A phenylalanine on a loop of dynein light chain, the target, lay beside the exposed strand edge where a 72-residue minibinder docked.

Target sequence: MSDRKAVIKNADMSEEMQQDAVDCATQALEKYNIEKDIAAFIKKEFDKKYNPTWHCIVGRNFGSYVTHETKHFIYFYLGQVAVLLFKSG

Starting binder sequence: PLFDYVQYDPETNLWVLVTRDEEVAEAMYDFLKELYKEGRVTALFFFVDVDEETGRTYYTIVFVPRDEGENQ

Structure prediction before any mutation:
């Protein structure tokens, strides 16, 4: 398995869901090189496991997180790759 | 320009707005927060990032409007 370091910057979801997000991103990075494809993989897996509708942004470094109105999200780094994953609705 | 970068994904109805202007960012966030309270926005984030190479501060707003067809 690739030894990418996971750093969770902020989250509002269960530890199980946080671990699933990291695991899912790890699988996506092993499979895809294009950020849009990585994001699509993660979104699709979360839609299946945790119901629609999830959104995922990969590769955009948003920096420090300040505030949110959204429930069920995680913002983390996996190696040098930033991931924002959240449920809308 | 109000925003240095605007990205919209029509498949997910997701917007990303980036500006270097703190007042613009805060005003837009306050506006979107009211829309969120009214149910017109279903997700809203505000991020602050300092680019270590340039020393510039960037403000990023990520939001999803409710998909009722008015803007799509």
């Amino acid at each position: 398995m690739s030894d990418r370091k996971a750093v969770i910057k902020n989250a509002d979801m269960s530890e199980e869901m946080q671990q699933d997000a990291v695991d899912c991103a790890t699988q996506a990075l092993e499979k895809y090189n294009i950020e849009k494809d990585i994001a699509a993989f993660i979104k699709k897996e979360f839609d299946k496991k945790y119901n629609p509708t999830w959104h995922c942004i990969v590769g955009r470094n948003f920096g420090s997180y300040v505030t949110h109105e959204t429930k069920h999200f995680i913002y983390f780094y996996l190696g040098q790759v930033a991931v924002l994953l959240f449920k809308s609705g | 320009p109000l925003f240095d970068y605007v990205q919209y994904d029509p498949e997910t109805n997701l917007w990303v707005l980036v500006t270097r202007d703190e007042e613009v960012a805060e005003a837009m966030y306050d506006f979107l927060k009211e829309l969120y309270k009214e149910g017109r926005v279903t997700a809203l984030f505000f991020f602050v990032d300092v680019d270590e190479e340039t020393g510039r501060t960037y403000y990023t707003i990520v939001f999803v409007p409710r998909d009722e067809g008015e803007n799509q």

That target residue, Phe62, met side chains from the binder's third and fourth strands. The third strand also paired with the target backbone from Ser64 to Glu69, while the first helix rested against target Thr67 and Glu69. All structures and outcomes described here were computed, and remain plausible but unverified predictions. Each trial made substitutions in the parent sequence, meaning the best binder up to that point.

The first trial changed Glu34 to Arg, Val50 to Ile and Glu52 to Pro, and the variant was predicted to engage the target about as strongly as the parent sequence did. These positions, in the first helix, the third strand and a loop respectively, had no lasting contact with the target before or after. The substitutions were not kept.

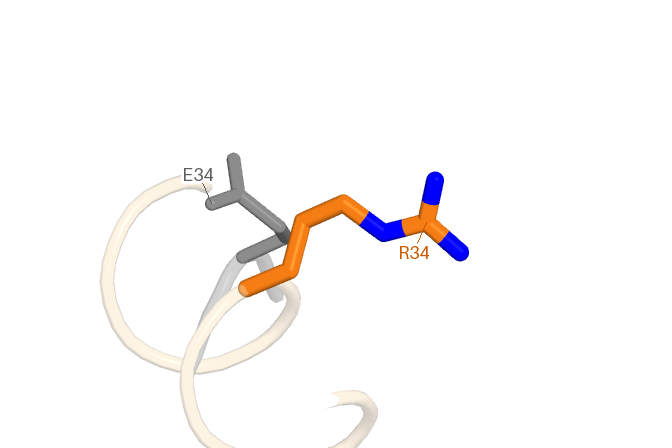
Glu34 to Arg, with the old side chain gray and the new one orange; target residues, blue in other close-ups, were too distant to draw. Throughout, dashed lines are the polar contacts of just the one model drawn; only those that persist from model to model count as bonds in the text.

The form combining Phe45 to Leu, Phe46 to Leu and Val62 to Ile was predicted to grip the target more tightly. On the third strand, Leu45 retained target His68, Thr70, Phe73 and Phe86 as neighbours but no longer reached Leu84. Binder Leu46 kept its backbone pairing and added packing against target Thr67, while Ile62, on the fourth strand, moved from target Phe62 and Phe86 to Ile57. Binder Lys33 gained a salt bridge to target Glu69, although the helix tyrosines lost their hydrogen bonds to it. The smaller leucines may have let the strand settle better, but no single substitution could be credited. All three were carried forward.

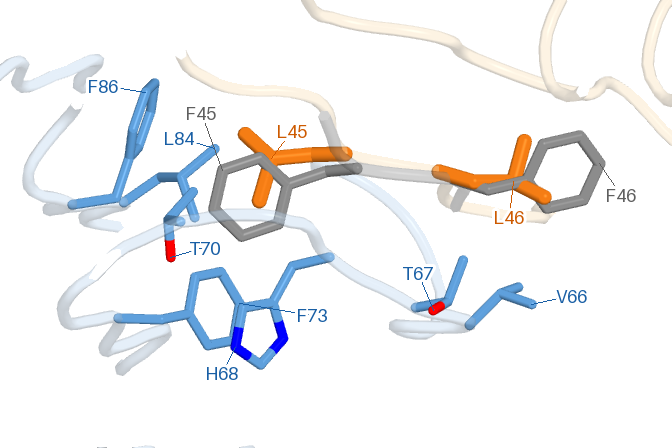
Phe45 to Leu and Phe46 to Leu, with target Val66, Thr67, His68, Phe73 and Phe86.

With Ala43 to His and Asp49 to Ala, the modelled binder appeared to bind far less tightly. The original residues sat toward opposite ends of the third strand, against target Phe86 and Gly63 respectively. The variant could not be placed reliably on the target, so crowding by the histidine was only a possible cause.

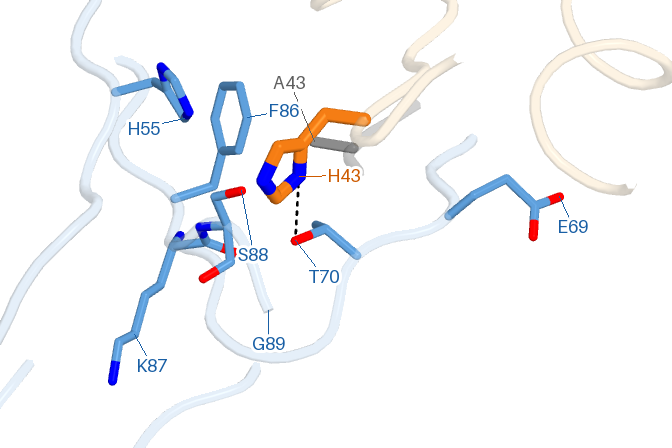
Ala43 to His, with target His55, Thr70, Phe86 and Ser88.

For Phe47 to Lys, the predicted result was a loss of binding relative to the parent sequence. This third-strand ring had nestled among target Phe62, Ser64, Tyr65, Phe73, Tyr75 and Leu84, whereas lysine packed only against Val66. A flexible, charged side chain was probably a poor occupant for so aromatic a pocket.

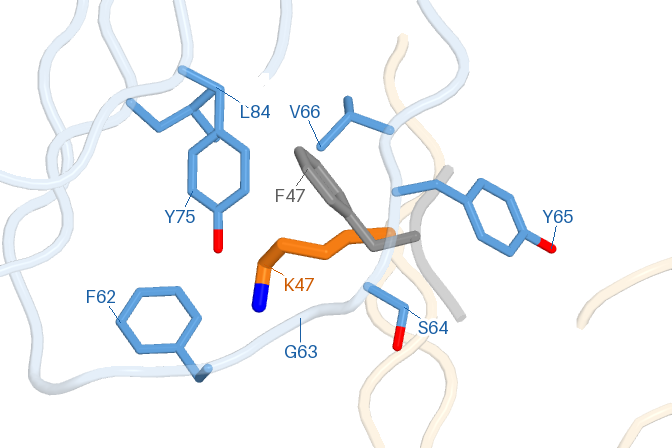
Phe47 to Lys, with target Phe62, Tyr65, Val66, Tyr75 and Leu84.

In terms of predicted binding, Tyr36 to Leu was neither a clear gain nor a clear loss. Either side chain at this helix position leaned on target Glu69, suggesting that the contact did not require an aromatic ring. The parent sequence stayed as it was.

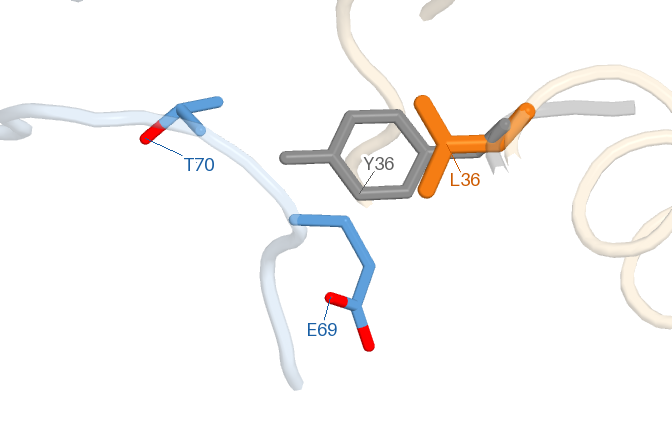
Tyr36 to Leu, with target Glu69 and Thr70.

After Ala43 to Val, the binder was expected to bind the target less readily. Valine reached target Thr70 and Ser88 as well as Phe86, but binder Leu45 lost its own contact with Thr70. The branched side chain may have wedged the strand outward, so that touching more of the target did not mean fitting it better. Alanine was retained.

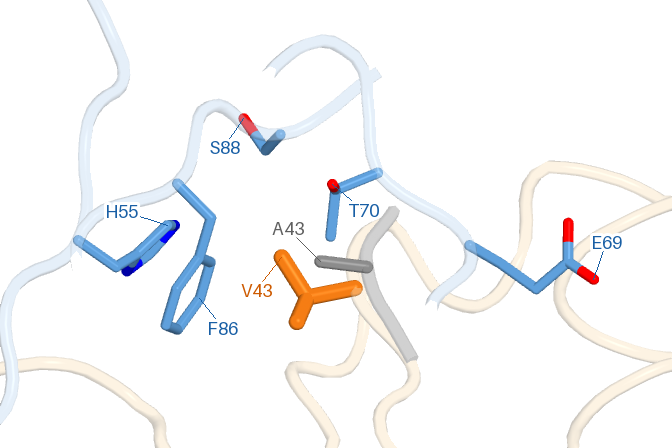
Ala43 to Val, with target Thr70, Phe86 and Ser88.

The Gln7 to Glu variant was predicted to engage the target more strongly than the parent sequence did. Glutamine, on the first strand, had made no persistent contact, while glutamate formed a salt bridge with target Arg60. Binder Thr60 and Ile62 also came to rest against target Phe62. Because glutamine and glutamate are nearly the same size, the added charge was the likely cause. Glu7 joined the parent sequence.

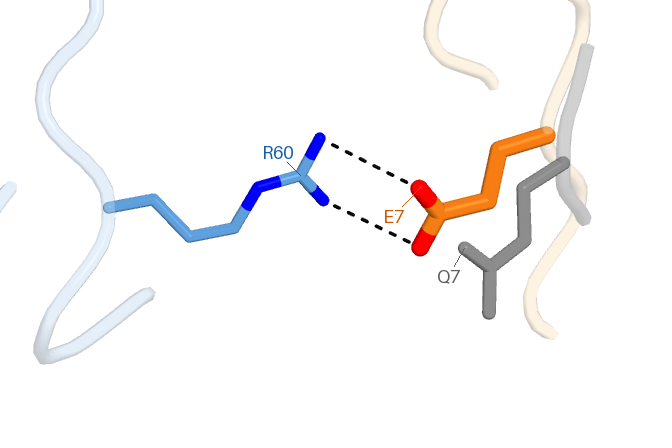
Gln7 to Glu, with target Arg60.

The form carrying Tyr36 to Lys and Pro65 to Val gripped the target far more tightly in the model. Binder Lys36 still lay against target Glu69 and also hydrogen-bonded to the backbone of Gly89, the target's C-terminal residue, in an area where positive charge should be welcome. Binder position 65 made no stable contact either way, though valine suits a strand better than proline and may have steadied the fourth strand. The backbone pairing shifted too, as binder Val48 bonded to target Tyr65 and binder Leu46 released target Val66. Both substitutions were kept, with their separate contributions unknown.

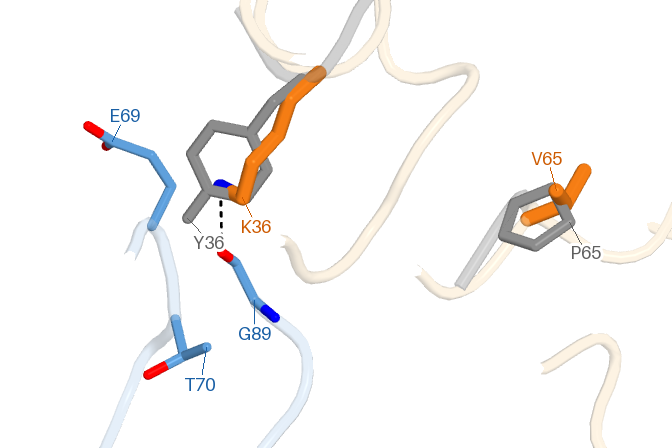
Tyr36 to Lys and Pro65 to Val, with target Glu69, Thr70 and Gly89.

With Lys33 to Asn, Leu44 to Gln and Thr60 to Val, computed binding appeared far weaker. In the parent sequence, Lys33 had formed a salt bridge with target Glu69, Leu44 had packed and paired with that same glutamate, and Thr60 had touched target Phe62. Removing the positive charge plausibly hurt, but the model gave no trustworthy arrangement from which to apportion blame.

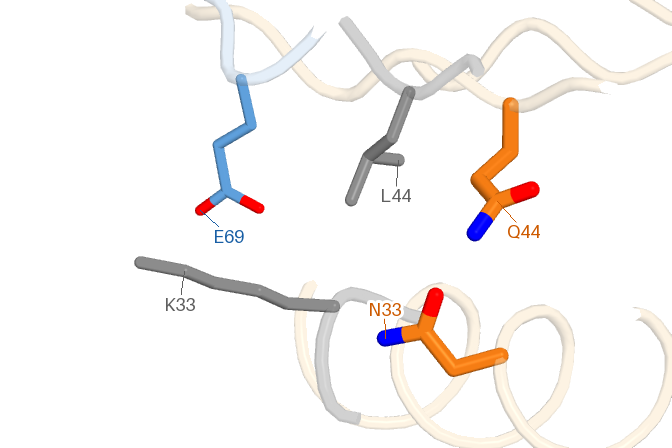
Leu44 to Gln and Lys33 to Asn, with target Glu69.

When Ala43 to Pro was examined, the result was a large predicted loss relative to the parent sequence. Proline touched target Phe86 and Ser88 just as alanine had, but neighbouring binder Thr42 lost its backbone hydrogen bond to target Gly89. Proline restricts the backbone and lacks an amide hydrogen, so it probably distorted this end of the strand.

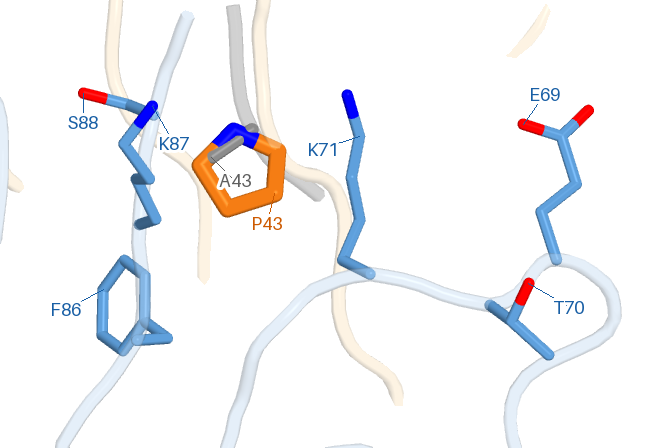
Ala43 to Pro, with target Glu69, Thr70, Phe86 and Ser88.

Glu7 to Gln together with Val64 to Leu was a long step backward in predicted binding. Gln7 only grazed target Arg60, where glutamate had formed a salt bridge. On the fourth strand, Leu64 kept valine's contacts with target His55 and Phe86, but binder Leu14 parted from His55. A new salt bridge between binder Glu11 and target Lys36 evidently did not compensate. Either substitution could have contributed to the loss.

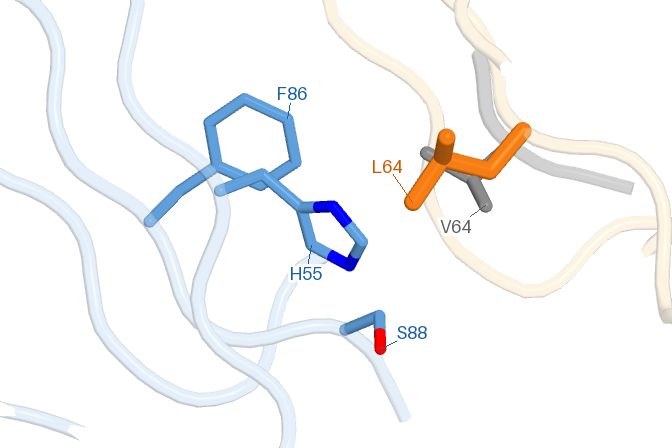
Val64 to Leu, with target His55, Phe86 and Ser88.

Given Leu44 to Tyr and Phe47 to Arg, the binder was expected to bind far less readily. No dependable complex emerged, so new contacts could not be read. Placing a charge in the pocket lined by target Phe62, Phe73, Tyr75 and Leu84 was a likely problem, in keeping with the earlier lysine result, although a bulkier residue beside target Glu69 may also have mattered.

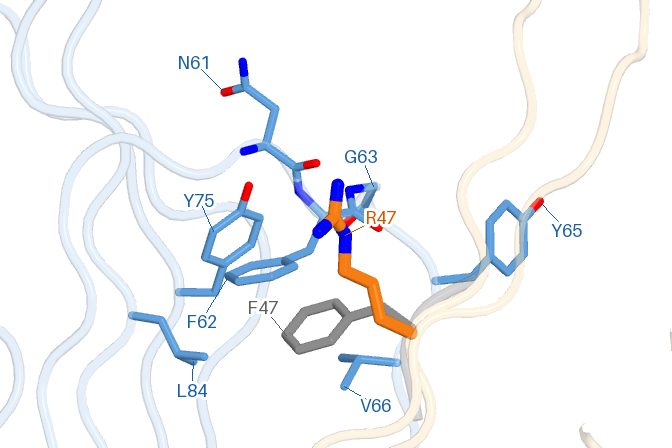
Phe47 to Arg, overlaid on the pose of the parent sequence, with target Phe62, Val66, Tyr75 and Leu84.

The variant with Leu45 to Phe and Leu46 to Val was predicted to engage the target far less strongly than the parent sequence did. Both positions kept their partners, but binder Phe47 lost target Phe73 and binder Asp49 lost target Phe62. The larger ring at position 45, itself against Phe73, may have disturbed the packing farther along the strand, though the valine's effect was not separated.

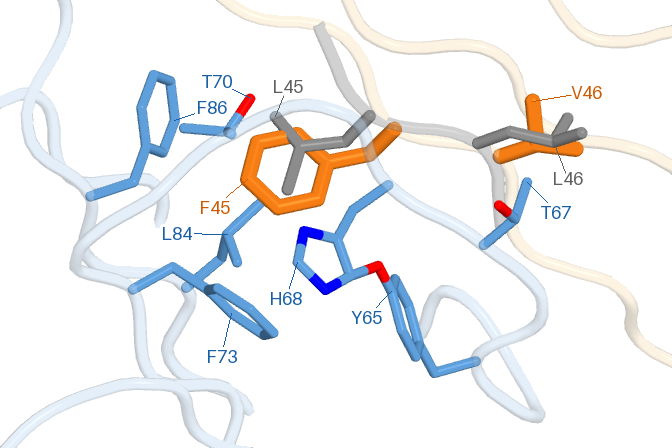
Leu45 to Phe and Leu46 to Val, with target Thr67, His68, Thr70, Phe73 and Phe86.

The form with Glu7 to Gly, Thr12 to Tyr and Leu44 to Arg had a much looser predicted grip. Binder Arg44 made a salt bridge with target Glu69, and Tyr12, in a binder loop, reached target Lys43. Against those gains, the bridge to target Arg60 and leucine's packing on Glu69 disappeared, and glycine may have loosened the first strand. The trial could not show whether Arg44 alone would have been useful.

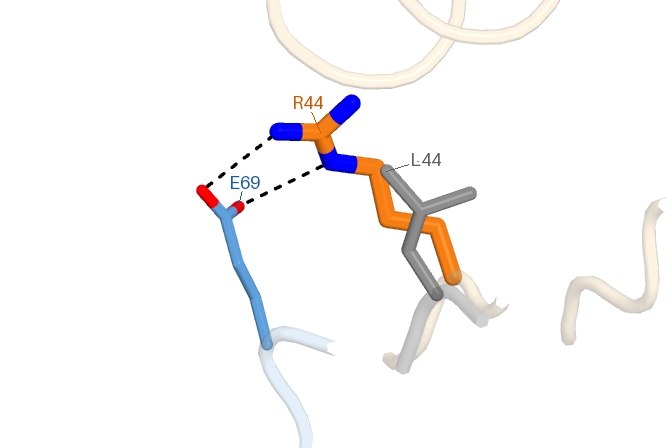
Leu44 to Arg, with target Glu69.

With Val64 to Leu alone, the modelled binder appeared to bind far less tightly. Leucine again met target His55 and Phe86, and again binder Leu14 lost target His55 and binder Asp49 lost target Phe62. This substitution was therefore costly even with Glu7 present, probably because the longer side chain displaced its neighbours on a surface that valine already fitted.

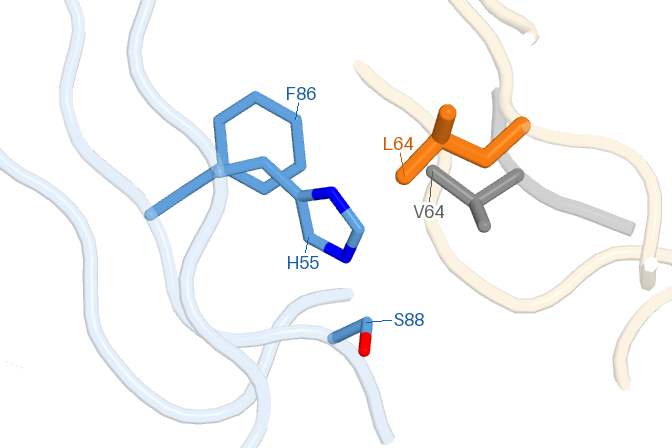
Val64 to Leu, beside target His55, Phe86 and Ser88.

For Phe47 to Ile with Asp49 to Gly, the computed result was a large loss of binding. Isoleucine retained target Phe62, Val66 and Leu84 but fell short of Phe73 and Tyr75. Glycine merely brushed target Gly63 and Ser64, where aspartate had rested on Phe62 and Gly63, and binder Glu7 lost its salt bridge. Hydrophobicity without the ring's reach may have been insufficient, though the glycine could have shared responsibility.

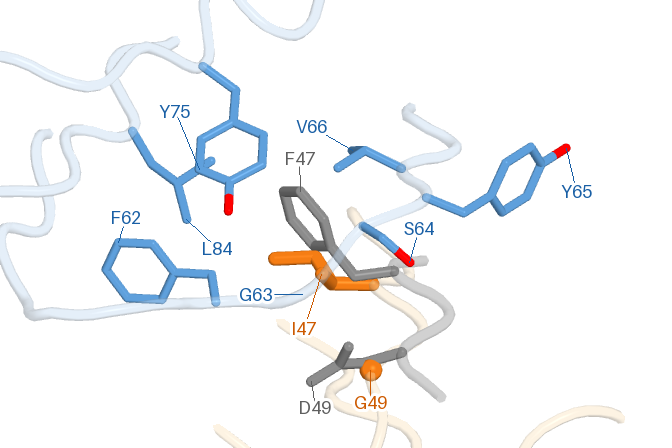
Phe47 to Ile and Asp49 to Gly, with target Phe62, Gly63, Val66, Tyr75 and Leu84.

In terms of predicted binding, combining Leu45 to Phe, Leu46 to Phe and Ile62 to Val was a major step backward. These substitutions restored the starting residues, and the outcome agreed with the second trial. Binder Phe45 reached target Leu84, but binder Phe47 again lost target Phe73. Binder position 46 also stopped packing against target Thr67, and binder position 62 against target Phe86.

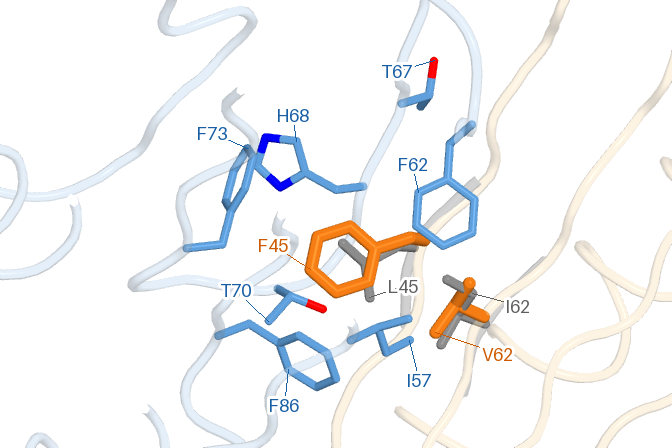
Leu45 to Phe and Ile62 to Val, with target Ile57, Phe62, His68, Phe73 and Phe86.

After Val16 to Ile and Leu45 to Phe, the binder was expected to bind much less readily. Position 16, on the second strand, only skimmed the target with either side chain. Phe45 kept leucine's partners, yet binder Phe47 once more lost target Phe73. That loss recurred whenever Phe45 was restored, which pointed to crowding between the rings, although the substitution was never tried alone.

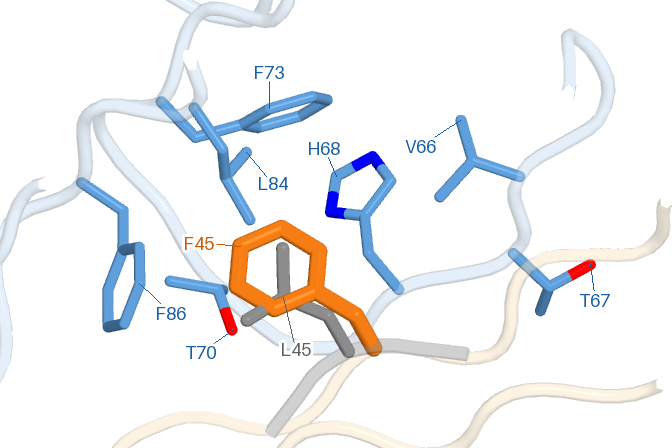
Leu45 to Phe, with target His68, Thr70, Phe73 and Phe86.

The best design overall was the parent sequence established in the eighth trial, carrying Gln7 to Glu, Tyr36 to Lys, Phe45 to Leu, Phe46 to Leu, Val62 to Ile and Pro65 to Val. It was predicted to bind far better than the starting binder, through a confidently modelled interface.

Final binder sequence: PLFDYVEYDPETNLWVLVTRDEEVAEAMYDFLKELKKEGRVTALLLFVDVDEETGRTYYTIIFVVRDEGENQ

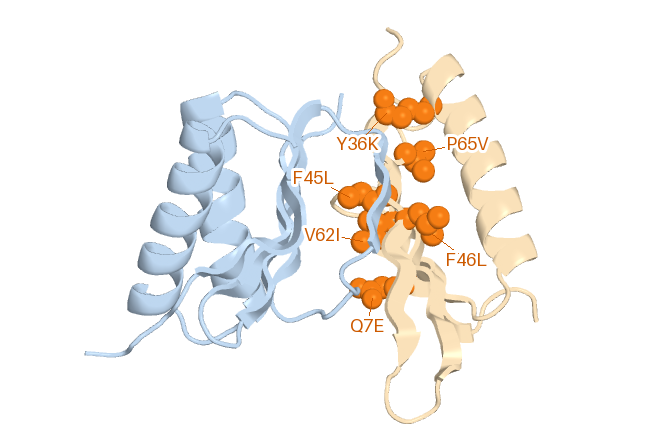
The whole final complex, with the target pale blue, the binder pale orange and the side chains that differ from the start as orange spheres.

The predictions favored a binder strand that paired through positions 44, 46 and 48 with target Glu69, Thr67 and Tyr65, and that presented closely sized side chains along the way. These were a small alanine at 43, leucine at 45 against target His68 and Phe73, and phenylalanine at 47 in the pocket of target Phe62, Phe73, Tyr75 and Leu84. Leucines at 44 and 46 added packing on the strand's other face, while binder Leu14, Ile62 and Val64 covered the surface around target His55 and Phe86.

At the rim, the predictions favored complementary charge, with binder Glu7 facing target Arg60 and binder Lys33 and Lys36 near target Glu69. Lys36 also reached the target's C-terminus, though its benefit was seen only together with binder Val65. The predictions argued against positive charge at binder position 47, larger residues or proline at 43, leucine at 64 and, less directly, phenylalanine at 45.